# Designing a minibinder against DnrO

The target is the DnrO protein from Burkholderiales.

Target sequence: MNHVPLLLSRLWRTVAVALVTALSATACSHLHGGHDHGADHGALTLNNGQKWPTDAALRQGMSSVRALVNPLPAGAAPSAEQAQRIATGVQAQVAYMVQNCKLEPKADAVLHVLIADLIKGADELGAATTRGAGLGRIHDALKQYPDYFAPSGW

Starting binder sequence: QSVEEIREKMKKVGEKSFEEAYKEAEKRKPGKLDKEEKKKIFEKKFNKQLERYKEEAREAKDPEDMESFYLIGEKYKLGFIVQINLLIQ

Predicted starting complex, target first:
Amino acid sequence: MNHVPLLLSRLWRTVAVALVTALSATACSHLHGGHDHGADHGALTLNNGQKWPTDAALRQGMSSVRALVNPLPAGAAPSAEQAQRIATGVQAQVAYMVQNCKLEPKADAVLHVLIADLIKGADELGAATTRGAGLGRIHDALKQYPDYFAPSGW
Amino acid sequence: QSVEEIREKMKKVGEKSFEEAYKEAEKRKPGKLDKEEKKKIFEKKFNKQLERYKEEAREAKDPEDMESFYLIGEKYKLGFIVQINLLIQ
């Protein structure tokens, strides 16, 4: 058995500065892995009419994503350098949230939808022809987040 | 099983599958970062274990555990795929 806990933490830090192409988020949170959990149209759900609670890792990750894109409003045309920094940072925060969030399974499903949109936006930032759409998709995910979760300090 | 036990199992599956995929892809193409190959190997290994846990829960007639393995497992799968995207040389 490898020394997974420590190695994985160091691997994440060491490799978090990547460019990436995100994409194979084939799991683009359709929740479509052979079961119909939160079908396409209903994948973003509430907790019996109430917003889901958050944990600290979720709040930290989403706030960090917001800070990355706040200087560039939706509709702005980021430079290639800005787009690359945002795409890398967004994916790093997604990895952080997945590794550290401890939500109920149904809340995890809602987070999955938001994260898939963040990943798709980060991928779109990687090409000049889709860069504006990618920025907009990330802003849209940040706008949807407080519709389904109740983050203190948002 | 508790949600915490299922989470720990899926985290360990992801960690092991990631490490094995990293090592196997590096053996095939030493010195080259082939992220697509790493993702393919990772998904195959991860999906095999996730389906095993889901099937065990189904056989035990525990639909809550089966749903939890699925939802939590899909989250970890996505997160480790993103980590492969973040790899640098």

All structures and binding outcomes described here come from computation, not measurement.

## Leu78Ser

The Leu78Ser mutant is expected to be a stronger binder than the starting design. Leu78, in the binder's third helix, lies against the target's Ile115 and Ile119. Serine gives up that hydrophobic contact and hydrogen-bonds to the target's His112 as the binder repositions. A small polar group may suit this spot better than a bulky one. The mutant becomes the working design.

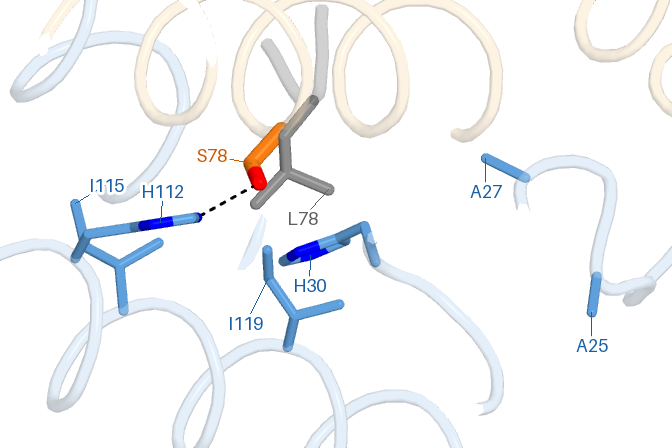
Leu78Ser, with the old side chain gray, the new one orange and target residues, including His112, Ile115 and Ile119, blue. Dashes in these pictures mark polar contacts in a single prediction; the text follows the consensus of the predictions, so the two can differ.

## Glu67His

With Glu67His, the binder is far less likely to bind, by the model. Glu67, in the third helix, only grazes the target's Asp40, yet the mutant cannot be placed reliably. So slight a contact does not explain the loss, and glutamate stays.

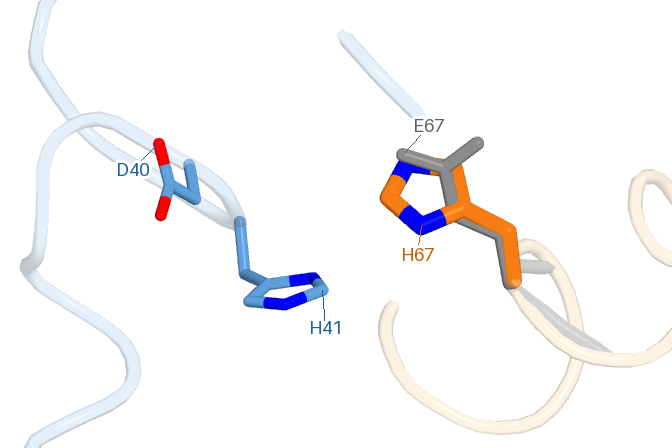
Glu67His overlaid on the working design's pose, with target Asp40 and His41.

## Tyr76Phe

Tyr76Phe gives a stronger predicted binder. Either ring rests on the target's Val98 from the third helix, but the binder shifts and its Leu71 leaves the target's His41. Removing the hydroxyl plausibly makes a better match for nonpolar valine. Phe76 joins Ser78 in the working design.

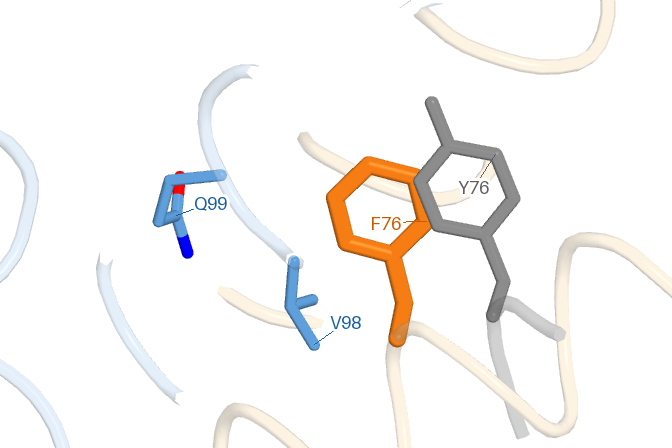
Tyr76Phe, with target Val98 and Gln99.

## Lys27Glu

The model makes the Lys27Glu mutant much less likely to bind. Neither residue, in the first helix, keeps contact with the target, although the binder sits differently. The contacts leave the cost of this charge reversal unexplained. Lys27 is kept.

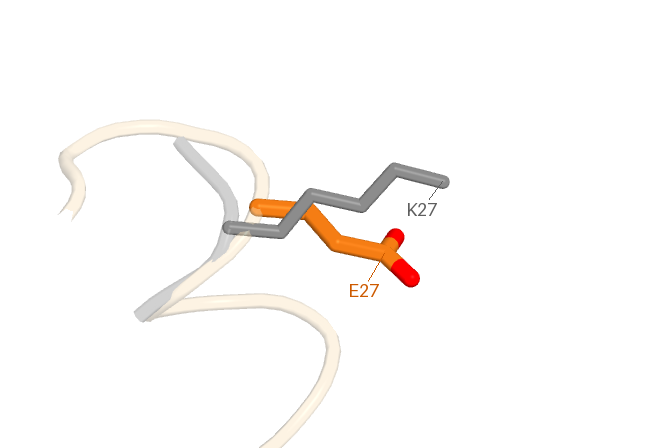
Lys27Glu, with the old binder overlaid on the new pose and no target residue close enough to draw.

## Lys61Gly

Lys61Gly makes the design more likely to bind, by the model. This loop position has no lasting target contact before or after, but the binder resettles and its Asn85 meets the target's Val20. Glycine allows unusual backbone angles, so it may act indirectly by easing the loop before the third helix. The working design is now Lys61Gly/Tyr76Phe/Leu78Ser.

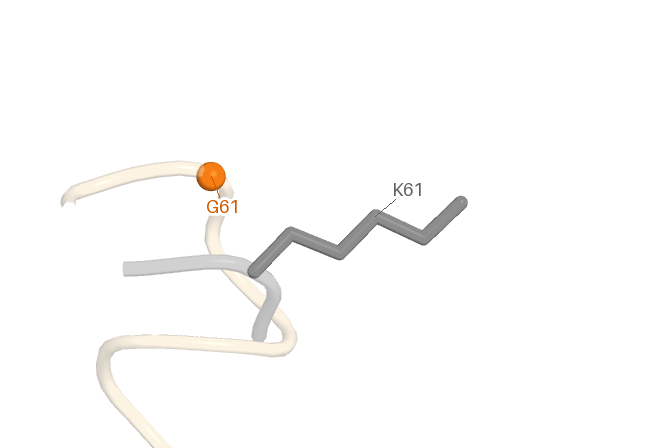
Lys61Gly, with no target residue close enough to draw.

## Lys39Ala

A much weaker binder is expected from Lys39Ala. Lys39, in the second helix, brushes the target's loop at Thr21, Ala22 and Leu23, and with alanine the model finds no convincing placement. Those light contacts hardly account for so large an effect. The lysine remains.

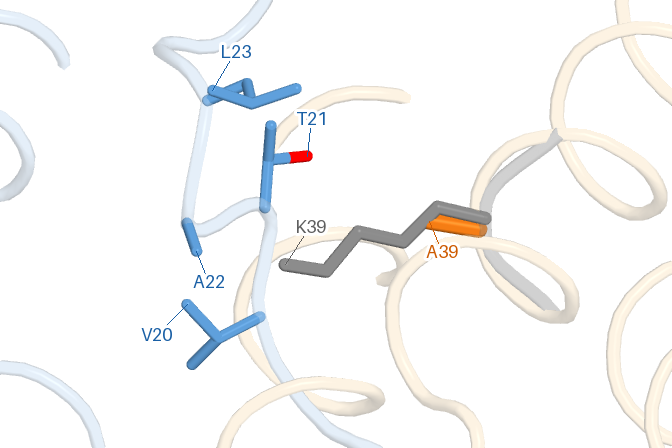
Lys39Ala overlaid on the working design's pose, with target Val20 through Leu23.

## Glu4Lys

The Glu4Lys mutant is predicted to be a weaker binder. Glu4, in the first helix, formed a salt bridge with the target's Lys102 in the starting design and now just reaches it. Lysine loses that contact, perhaps through repulsion between like charges. The binder also moves, taking its Ile72 off the target's Pro105 and its Ser78 out of close packing with His112. Glu4 stays.

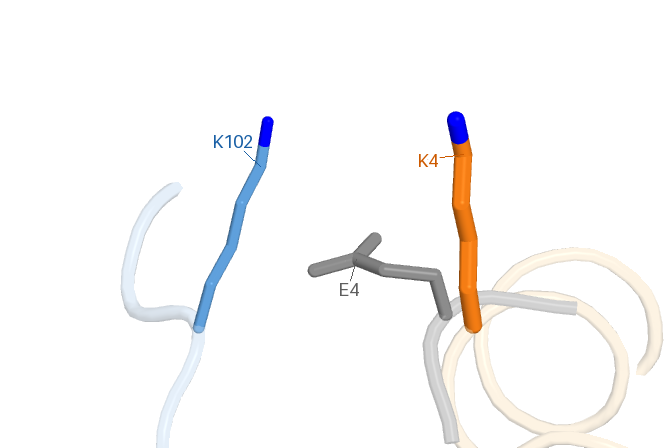
Glu4Lys, with target Lys102.

## Gln83Thr

Gln83Thr leaves the design far less likely to bind, by the model. Gln83 reaches from the third helix to the target's Ala95, whereas the mutant has no dependable docking. Threonine is shorter and branches near the backbone, so it may both fall short and unsettle the helix. It is not adopted.

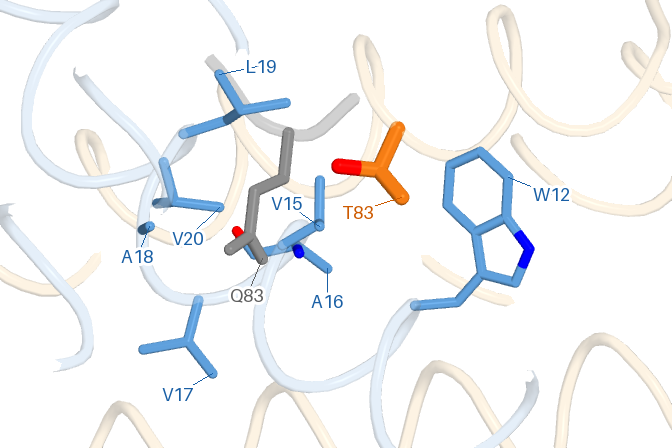
Gln83Thr, with target Trp12 and Val15 through Val20.

## Ala57Leu

For Ala57Leu, the prediction is a much weaker binder. Neither side chain engages the target from this second-helix position, but the binder moves, and its Ser68, Ser78 and Asn85 lose their packing against the target's Pro105, His112 and Val20, respectively. The extra bulk may disturb how the binder's own helices fit together. Alanine is retained.

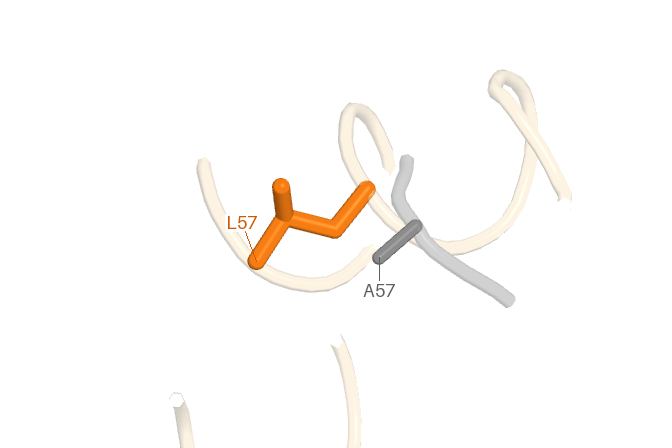
Ala57Leu, with the old binder overlaid on the new pose and no target residue close enough to draw.

## Arg7Lys

The Arg7Lys mutant is much less likely to bind, according to the model. From the first helix, Arg7 lies along the target's Lys102 and hydrogen-bonds to the backbone of Leu103. With lysine, the complex becomes uncertain. Since the charge is conserved, arginine's reach and its flat, hydrogen-bonding guanidinium group are probably what matter. Arg7 stays.

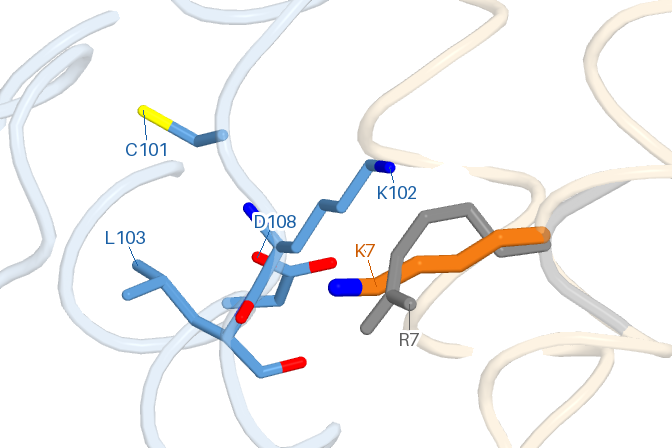
Arg7Lys overlaid on the working design's pose, with target Cys101, Lys102, Leu103 and Asp108.

## Glu74Met

Glu74Met is expected to make a far weaker binder. Both side chains only skim the target's His112 from the third helix. The binder nevertheless shifts, and its Leu71, Ser78 and Asn85 stop packing against the target's Lys106, His112 and Val20, respectively. The local contact does not explain that movement. The working design keeps glutamate.

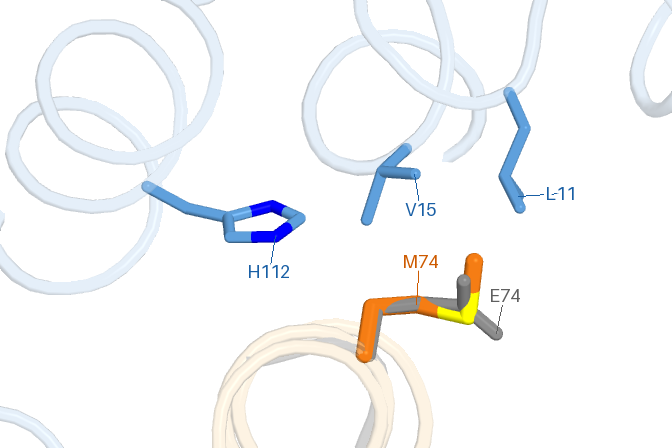
Glu74Met, with the old binder overlaid on the new pose and target Leu11, Val15 and His112.

## Val82Ile

By the model, Val82Ile makes the design far less likely to bind. Val82, in the third helix, nestles against the target's Gln91 and Ile119, while the mutant finds no reliable binding position. Isoleucine is just one methylene larger, which suggests a site with little room to spare. Valine remains.

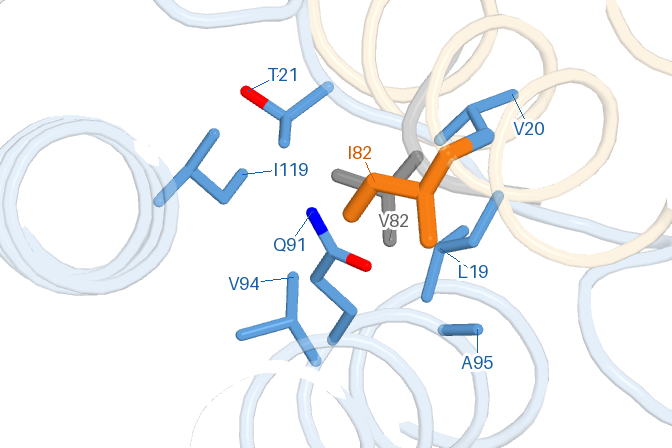
Val82Ile, with target residues including Gln91, Val94, Ala95 and Ile119.

## Gly79Asn

The Gly79Asn mutant is predicted to be a much weaker binder. Gly79 lightly contacts the target's Val98, and with asparagine the model cannot settle on a complex. Glycine probably lets the third helix approach closely, whereas a polar side chain would crowd a hydrophobic surface. Gly79 is kept.

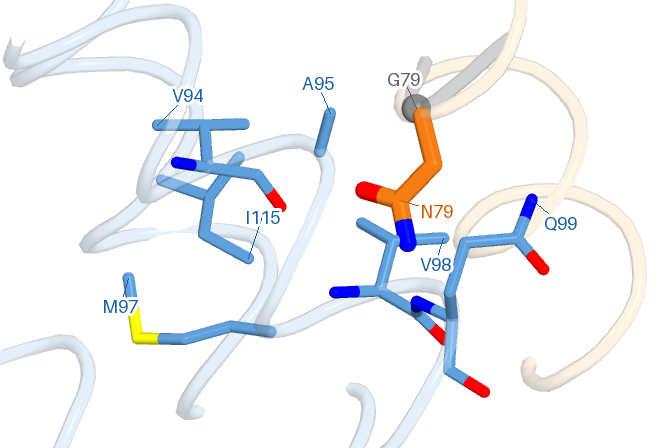
Gly79Asn overlaid on the working design's pose, with target residues including Val94, Val98 and Ile115.

## Ser68Met

With Ser68Met, the model finds the design much less likely to bind. Ser68, in the third helix, sits against the target's Pro105, and the mutant has no trustworthy placement. Methionine can pair well with proline, but it may be too long for this gap. Serine stays.

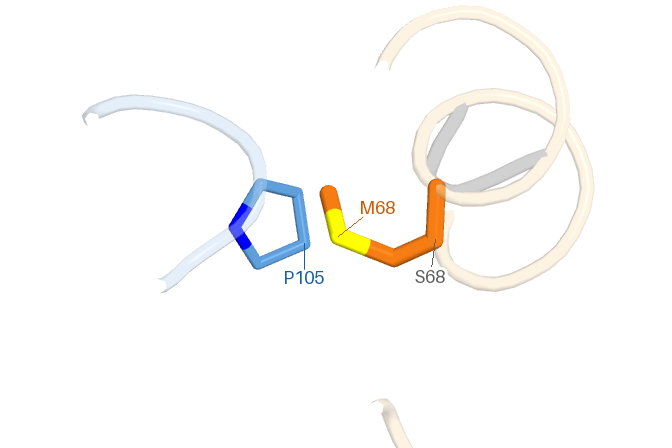
Ser68Met overlaid on the working design's pose, with target Pro105.

## Leu86Lys

Leu86Lys yields a far weaker predicted binder. Leu86, just beyond the third helix, leans on the target's Gln91, and the lysine mutant cannot be docked with confidence. A flexible, charged chain is probably a poor substitute for leucine's compact nonpolar surface. The mutation is not carried forward.

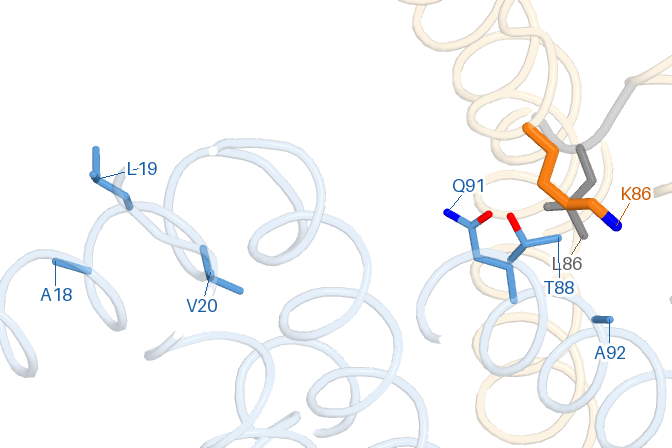
Leu86Lys, with target residues including Thr88, Gln91 and Ala92.

## Ser78Leu

The Ser78Leu mutant, which restores the original residue, is expected to be a much weaker binder. Leucine spreads across the target's His112, Ile115, Ala116 and Ile119, but the hydrogen bond to His112 is gone. The binder shifts, and its Lys75 leaves that histidine too. Serine is preferred in both backgrounds, suggesting that its polar contact and small size outweigh broader hydrophobic packing. Ser78 stays.

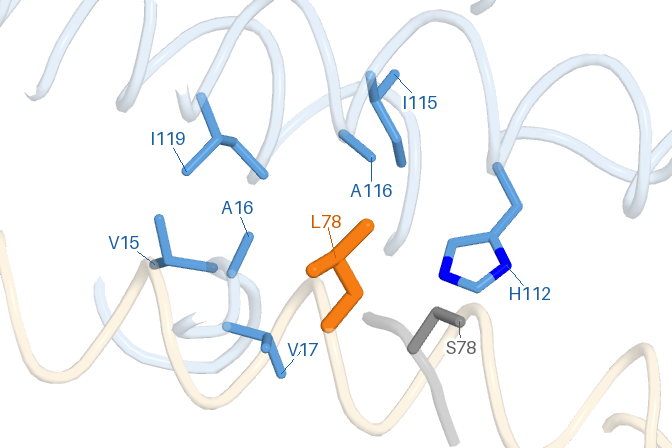
Ser78Leu, with target residues including His112, Ile115, Ala116 and Ile119.

## The final design

The best design is Lys61Gly/Tyr76Phe/Leu78Ser. It has a confidently modelled interface and is expected to be a much stronger binder than the starting design.

Final binder sequence: QSVEEIREKMKKVGEKSFEEAYKEAEKRKPGKLDKEEKKKIFEKKFNKQLERYKEEAREAGDPEDMESFYLIGEKFKSGFIVQINLLIQ

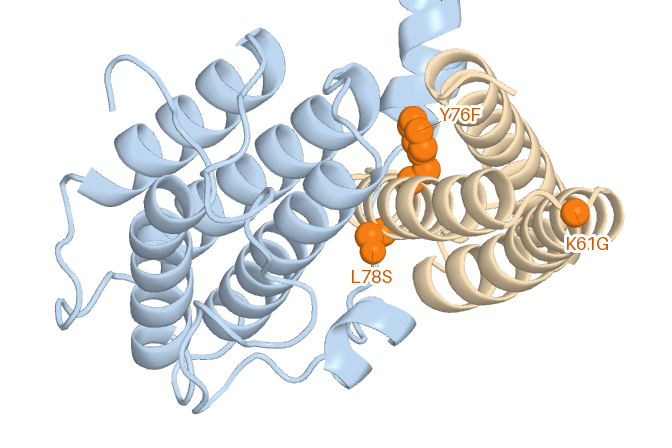
The final complex, with the target pale blue, the binder pale orange and side chains that differ from the start as orange spheres.

## What DnrO wants from a binder

The predictions favor an interface carried by the binder's third helix, supported by the start of the first. The target's Pro105 gathers the binder's Val3, Ser68, Leu71 and Ile72, with a small residue preferred at 68. Beside them, the binder's Arg7 hydrogen-bonds to the target's Leu103 backbone, and Glu4 is favored over lysine near the target's Lys102. The binder's Lys75 forms a salt bridge with the target's Asp108, although it was never varied.

Further along, the model prefers phenylalanine at binder position 76 and glycine at 79 against the target's Val98, and a small hydrogen-bonding serine at 78 for His112. It favors valine at 82 by the target's Gln91 and Ile119, a long glutamine at 83 by Ala95, and nonpolar leucine at 86 by Gln91. Away from the interface, glycine is preferred at 61.

The predictions argue against added bulk at binder positions 57, 68, 78, 79 and 82, and against lysine at 4, 7 or 86. They also favor keeping the binder's Lys27, Lys39, Glu67 and Glu74, where substitutions are costly despite little or no target contact.